# A minibinder against PhoB

The starting design is a 74-residue minibinder against the phosphate regulon transcriptional regulatory protein PhoB from Candidatus Woesebacteria. All structures and binding outcomes here are computed, not measured.

Target sequence: MEEDKKKTVLVIEDEIVLRDLIVEKLEETSVETIVASTAQEGELKIKEQHPSLILLDIMLPGGMNGFDLLEQLKRDPILKSIPVIVLTNLSTEHKTATEIGAIDYIVKSNISLDEVALKVKNHLQ

Starting binder: QPPEYEFPGPLELVREGDRFVFKLNGLRATVEEFERVMLRYLRRELGYSDEEAREIYEEIEERAFRRYLRRRRQ

Co-folded model of the target and the binder:
Amino acid sequence: MEEDKKKTVLVIEDEIVLRDLIVEKLEETSVETIVASTAQEGELKIKEQHPSLILLDIMLPGGMNGFDLLEQLKRDPILKSIPVIVLTNLSTEHKTATEIGAIDYIVKSNISLDEVALKVKNHLQ
Amino acid sequence: QPPEYEFPGPLELVREGDRFVFKLNGLRATVEEFERVMLRYLRRELGYSDEEAREIYEEIEERAFRRYLRRRRQ
Repeated sequence: MEEDKKKTVLVIEDEIVLRDLIVEKLEETSVETIVASTAQEGELKIKEQHPSLILLDIMLPGGMNGFDLLEQLKRDPILKSIPVIVLTNLSTEHKTATEIGAIDYIVKSNISLDEVALKVKNHLQ
Repeated sequence: QPPEYEFPGPLELVREGDRFVFKLNGLRATVEEFERVMLRYLRRELGYSDEEAREIYEEIEERAFRRYLRRRRQ
């Protein structure tokens, strides 16, 4: 099915103001965004909308954390091709995320909004 | 009296060079970026008037600045 949108980034982050900051910065670069506050909501939107890239926080509320979602995505023969960038406060889980299949692992304390947007843009081409 | 808003993660005001920035769960944003998004959230998502949103934002900023000053004294 031909989609009407060019590039869509799904931002999965439960803190709304932080998520909106990220969304605003990304949309300055002509990227369209969709959002989710939980891994379960994110999973649904991935299946429905097939985003071009996922920006994923690991520490999400509820019973399903971001690693659970990442594993599910990378086991799916269709969805595994969607690049996932992890953006999180956890400084020590980069090896785990990379082994599951994340293409990048970003610690929030090491980066600005401009730098997040640049990394996303580079992976969208 | 406006309802109290609590930012669900750490919010810090820090000095970087000759300016202040906010750190939201560690992620750096300029004061201008944070102010714009916070005011929009307060008005559009929480339904505050322009005046109420400004008062709430200014209290958020003031509390963050007081925490900054306390850190420097300790």

Binder strand 3 lies along target residues 111 to 113, with Arg28 making backbone hydrogen bonds. The binder's Leu24, Leu27 and Ala29 cover a hydrophobic patch around target Leu18 and Leu21. Binder helix 1 rests on the target helix spanning Ile16 to Lys25.

Each variant is built on and compared with the baseline, the best design so far. Swaps always name binder residues.

## The 25–26 loop and the Val17–Leu21 face of PhoB

The swap p.Asn25Glu replaces a loop residue that has a backbone hydrogen bond with target Asn89. With it in place, the binder is predicted to far outperform the starting design, and it becomes the baseline. Glu25 touches target Leu18 and forms a salt bridge with Lys108, which probably outweighs the repulsion from nearby target Glu13 and Asp57.

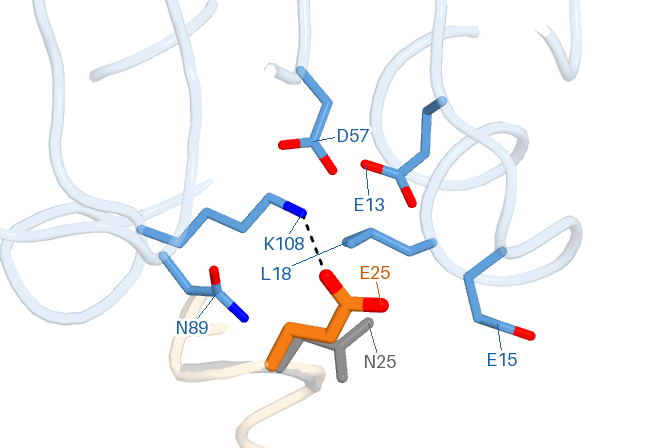
The p.Asn25Glu site, with the old side chain gray, the new one orange, and target residues including Glu13, Asp57 and Lys108 blue. Only one of the repeated predictions is pictured each time, with dashes for its possible hydrogen bonds; the text counts only contacts that most of the models share.

In p.Phe7His with p.Arg36Tyr, the outgoing phenylalanine touches target Val17 and the arginine pairs with target Glu24. In the computed assessment, the binder underperforms the baseline. His7 has no lasting contact, and Tyr36 meets Glu24 without a salt bridge. Either loss could be responsible.

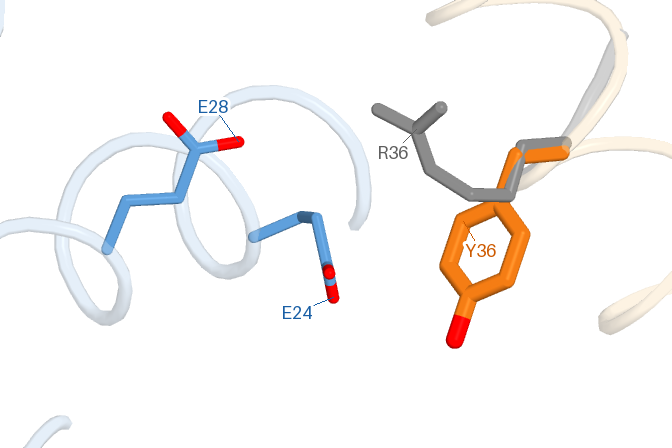
The p.Arg36Tyr swap beside target Glu24 and Glu28.

The swap p.Leu24Trp enlarges a strand 2 residue resting on target Leu18 and Leu21. For this variant, predicted affinity declines sharply. The binder cannot be placed reliably, perhaps because the indole ring is too large for the space.

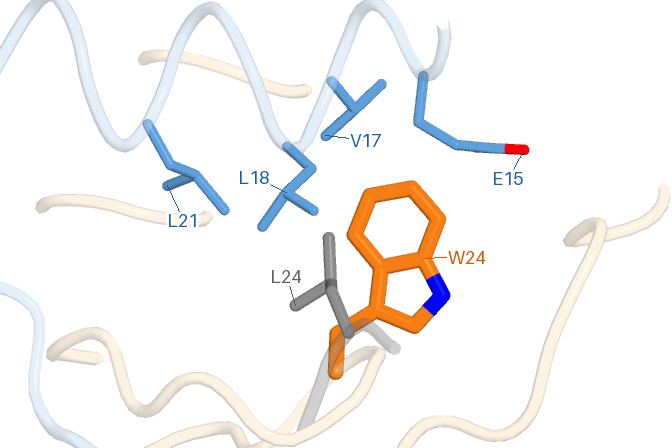
The p.Leu24Trp swap with target Glu15, Val17, Leu18 and Leu21.

Alone, p.Phe7Tyr adds a hydroxyl to the ring lying on target Val17. Set against the baseline, it is predicted to be equivalent and is not kept. Tyr7 retains that contact and hydrogen-bonds to target Glu15, a bond that may gain little over bonding to water.

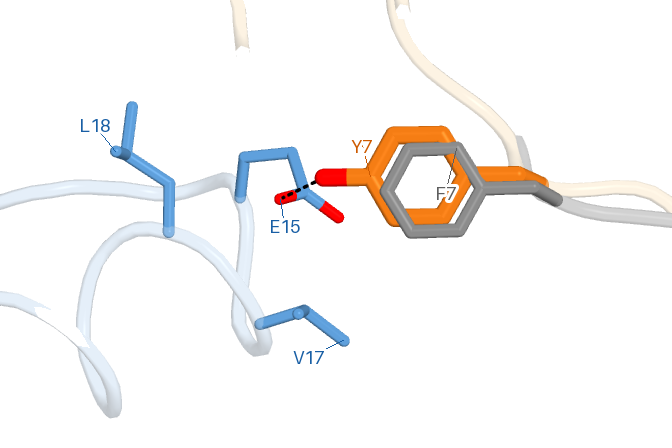
The p.Phe7Tyr swap near target Glu15, Val17 and Leu18.

The swap p.Gly26Asp gives a side chain to a loop residue that only grazes target Lys108, Ser109 and Ile111. Modelled binding drops steeply. Asp26 presses against Lys108 and Ser109, but binder Arg28 loses its backbone bond to target Ile111. The turn may need glycine's flexibility to align the following strand.

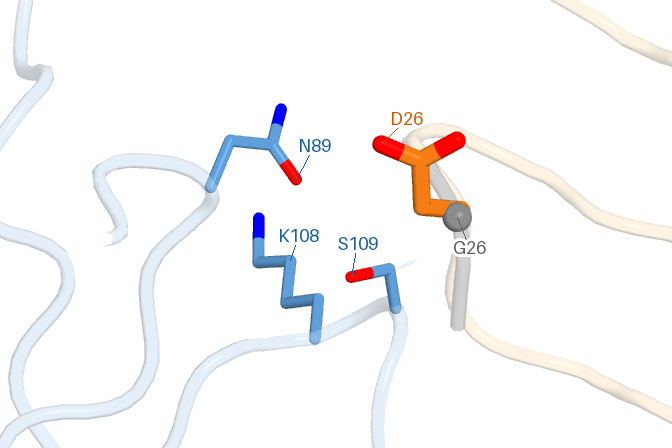
The p.Gly26Asp swap with target Asn89, Lys108 and Ser109.

The swap p.Glu25Lys reverses the charge of the residue paired with target Lys108. With it in place, the binder is predicted to fall far short of the baseline. The new lysine forms salt bridges with target Glu13, Asp14 and Asp57, yet sits close to the positive Lys108. Complementing Lys108 appears to matter more than satisfying the acidic cluster.

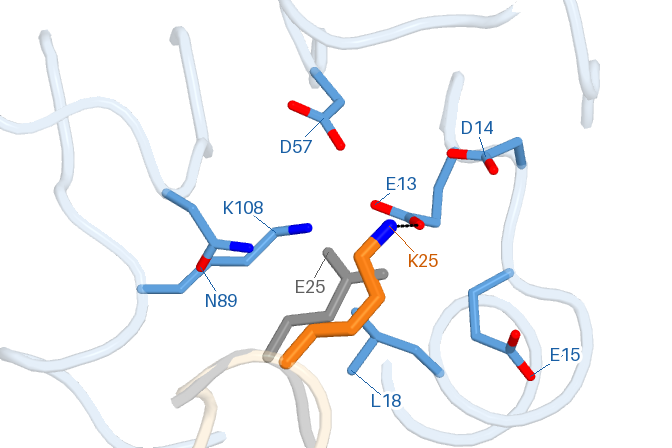
The p.Glu25Lys swap among target Glu13, Asp14, Asp57 and Lys108.

## The paired strand and strand 2

One variant combines p.Pro8Asp, at a proline that brushes target Glu15, with p.Arg28Tyr, at the arginine that bonds to the backbone of target Ile111 and Leu113 and pairs with Glu115. As modelled, it badly underperforms the baseline. Asp8 finds no stable partner, while Tyr28 keeps the backbone bonds and trades the salt bridge for a hydrogen bond to target Asn110. Both swaps make the binder more negative near acidic target residues, a plausible cost that cannot be assigned to either alone.

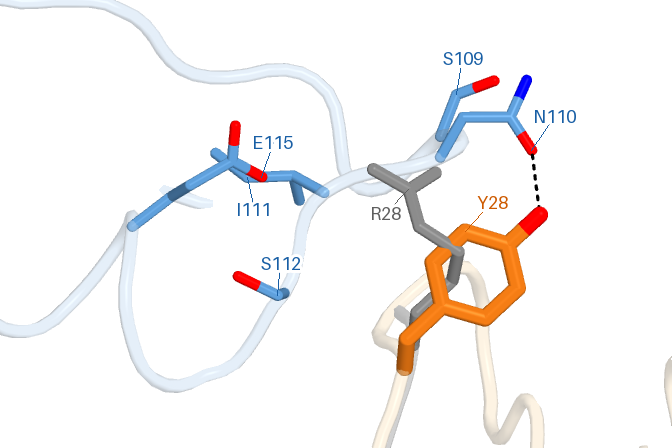
The p.Arg28Tyr swap along target Ser109 to Ser112 and Glu115.

The pair p.Leu24Pro and p.Arg28Lys changes the leucine on target Leu18 and Leu21 and the arginine paired with target Glu115. Predicted affinity holds steady, and neither swap is kept. Pro24 touches only Leu18, and Lys28 keeps the backbone bonds without the salt bridge. That bridge thus seems dispensable, unless the two swaps offset each other.

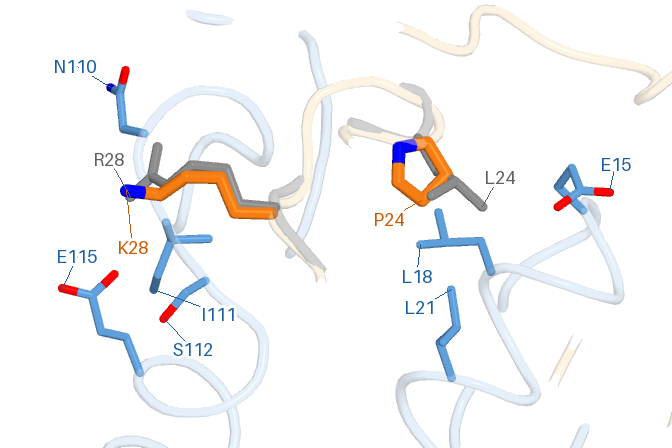
The p.Leu24Pro and p.Arg28Lys swaps with target Leu18, Leu21, Ser112 and Glu115.

The swap p.Leu24Phe puts an aromatic ring where leucine meets target Leu18 and Leu21. Relative to the baseline, the prediction is far worse. Phe24 leaves Leu21 and reaches target Glu15 and Val17, while binder Phe7 and Phe34 lose hold of Val17. As with tryptophan, bulk is the likely problem, here apparently displacing neighbors.

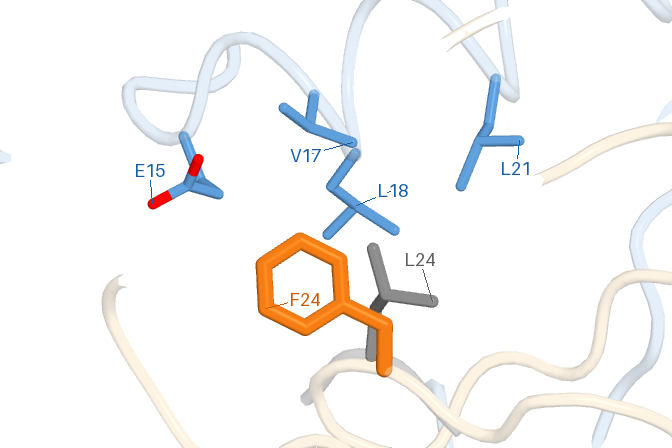
The p.Leu24Phe swap with target Glu15, Val17, Leu18 and Leu21.

## Helix 1 and the hydrophobic patch

The swap p.Glu33Gln neutralizes a residue that pairs with target Lys25, touches Leu113 and lies near the like-charged Asp114. Computed binding stays level, so Glu33 remains. Gln33 hydrogen-bonds to Asp114, and relief from repulsion may balance the lost salt bridge.

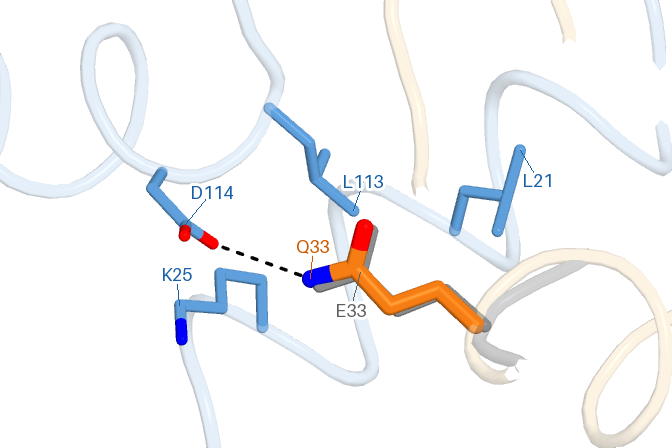
The p.Glu33Gln swap with target Lys25, Leu113 and Asp114.

At the same site, p.Glu33Tyr replaces the partner of target Lys25 with a large ring. With it in place, the binder is predicted to trail the baseline by a wide margin. Tyr33 lies against target Leu21, Glu24, Lys25 and Leu113 and bonds to the helix backbone, but binder Leu24 and Ala29 lose contact with Leu21. The ring probably wins its contacts at the expense of existing packing.

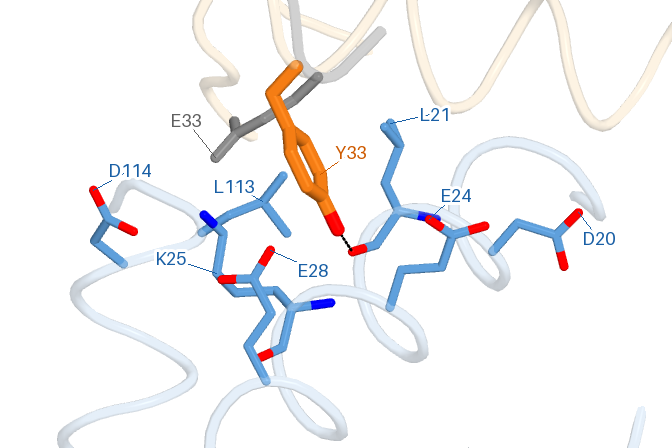
The p.Glu33Tyr swap against target Leu21, Glu24, Lys25 and Leu113.

The swap p.Leu27Glu charges a strand 3 position surrounded by target Leu18, Leu87, Lys108, Ile111 and Leu113. Assessed computationally, the binder greatly underperforms the baseline. No dependable binding arrangement emerges, consistent with the cost of burying a carboxylate among mostly nonpolar side chains.

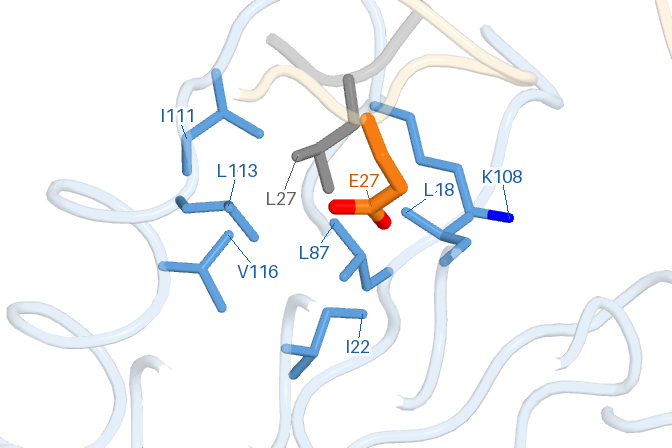
The p.Leu27Glu variant laid onto the earlier design's pose, with target Leu18, Leu87, Ile111 and Leu113.

In p.Gly26Gln with p.Val37Tyr, the glycine skims target Lys108, Ser109 and Ile111, and the valine sits on target Asp20, Leu21 and Glu24. Predicted affinity declines sharply. The complex is too uncertain to read contacts from, though a strained turn or crowding between the helices could each contribute.

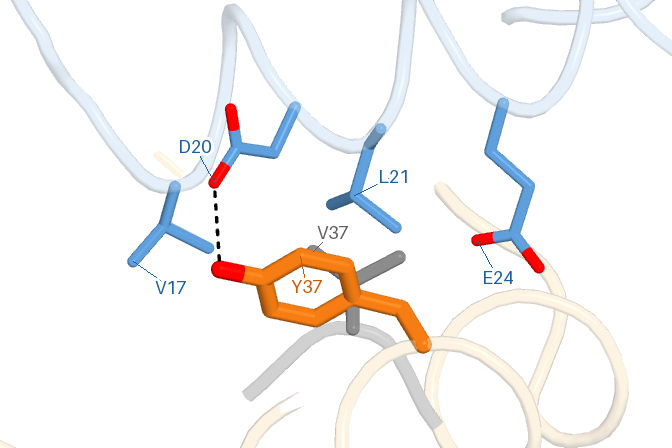
The p.Val37Tyr swap with target Val17, Asp20, Leu21 and Glu24.

The swap p.Leu24Val shortens the side chain on target Leu18 and Leu21. Against the baseline, the prediction is better, and the swap is carried forward. Val24 keeps both contacts, while binder Glu25 gains a backbone hydrogen bond with target Asn89 and binder Leu27 reaches target Ser112. Valine is compact and suits strands, so it may let the adjoining loop settle closer.

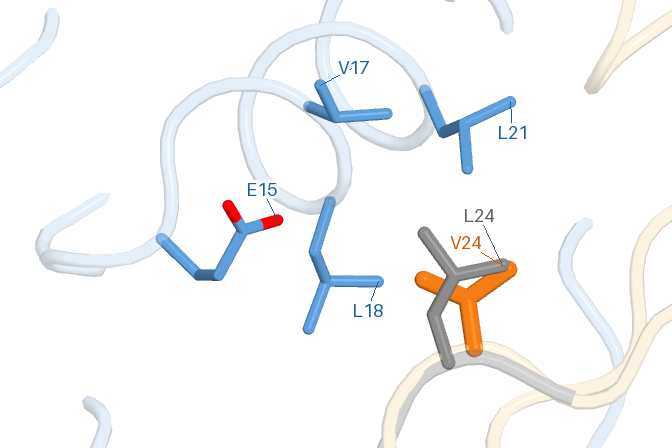
The p.Leu24Val swap with target Glu15, Val17, Leu18 and Leu21.

The swap p.Tyr41Arg replaces a ring covering target Ile16 and Val17. Predicted binding drops below that of the new baseline. Arg41 holds only Ile16, and a flexible, charged chain is probably a poorer cover for this nonpolar spot.

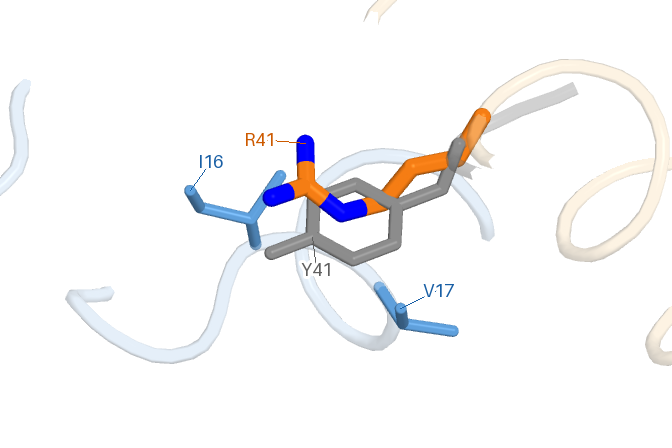
The p.Tyr41Arg swap beside target Ile16 and Val17.

## Strand 3 and the periphery

The swaps p.Ala29Val and p.Glu61Tyr come together. Ala29 touches target Leu21 and Leu113, while Glu61 in helix 2 has no regular target contact. With both in place, the binder is predicted to outperform the baseline and replaces it. Val29 touches only Leu113, and Tyr61 has no consistent target partner. The contacts do not explain the gain: valine may stabilize the strand, but neither swap is tested alone.

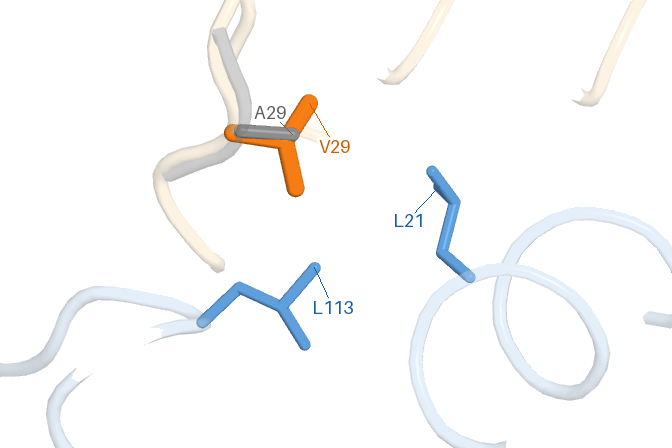
The p.Ala29Val swap with target Leu21 and Leu113.

The swap p.Ala64Glu adds charge at a helix 2 position with no lasting target contact. As modelled, the binder performs like the baseline, and the swap is dropped. Glu64 also stays clear of the target, which likely explains the indifference.

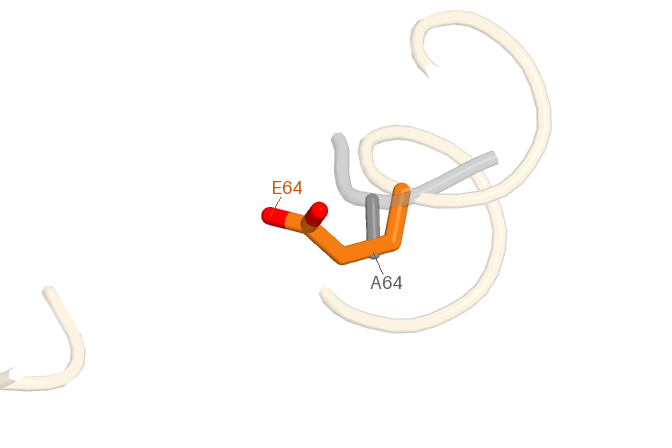
The p.Ala64Glu swap, with no target residue close enough to draw.

Another variant joins p.Phe7Tyr, at a ring now touching target Glu15 and Val17, with p.Arg28Leu, at the strand residue paired with target Glu115. Predicted affinity declines. Tyr7 touches only Val17, while Leu28 keeps the backbone bonds and reaches target Asn110 but loses the salt bridge. Since p.Phe7Tyr is neutral on an earlier baseline, leucine is the likelier cause. Given the lysine variant, positive charge may matter more here than the specific bridge.

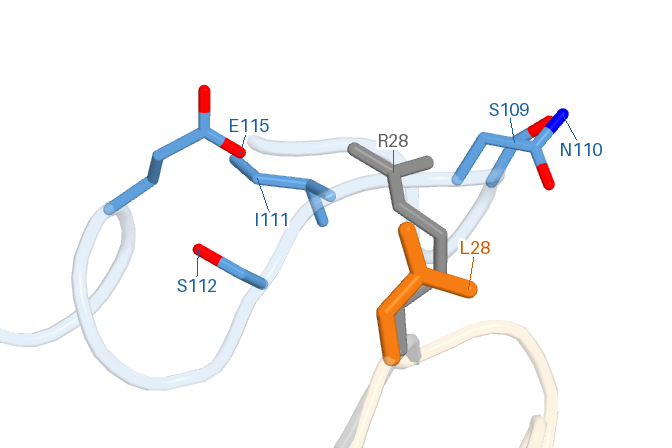
The p.Arg28Leu swap along target Ser109 to Ser112 and Glu115.

The swap p.Glu45Asn removes a helix 1 charge that has no stable target partner. Computed binding stays level, and the baseline stands. Asn45 only brushes target Ile16, probably too lightly to matter.

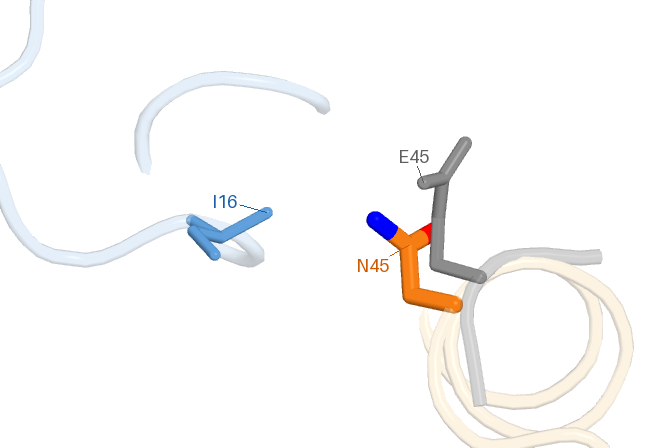
The p.Glu45Asn swap near target Ile16.

## The whole interface

The best design carries p.Leu24Val, p.Asn25Glu, p.Ala29Val and p.Glu61Tyr. It is predicted to bind far better than the start, with a confidently modelled interface.

Final binder: QPPEYEFPGPLELVREGDRFVFKVEGLRVTVEEFERVMLRYLRRELGYSDEEAREIYEEIYERAFRRYLRRRRQ

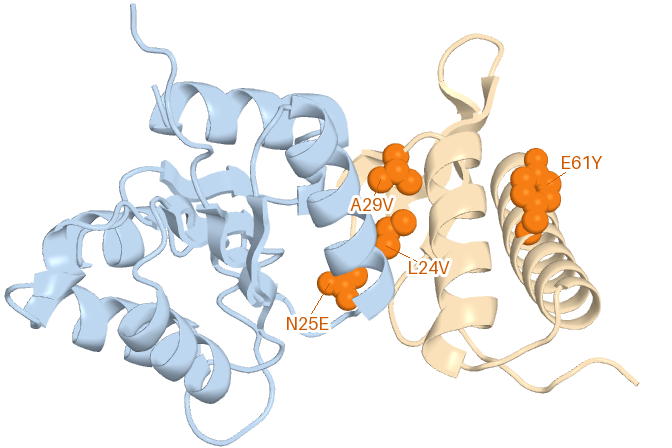
The final complex, with the target pale blue, the binder pale orange and side chains that differ from the start as orange spheres.

The predictions favor compact aliphatic packing on PhoB's Leu18, Leu21, Ile111 and Leu113, supplied by binder Val24, Leu27 and a small residue at 29. In the binder's loop, they favor glutamate at 25 facing target Lys108 and glycine at 26. Position 28 pairs with the target backbone and seems best positively charged. Aromatic rings at binder positions 7 and 41 cover target Val17 and Ile16, while 33 accepts glutamate or glutamine. Binder Arg36 and Val37 also line the interface, though neither is varied alone.

The predictions disfavor aromatic bulk at binder positions 24 and 33, lysine at 25, an acid at 26 or 27, and arginine at 41. Extra contacts tend not to improve modelled binding when they disturb the strand pairing or push neighbors off the hydrophobic patch.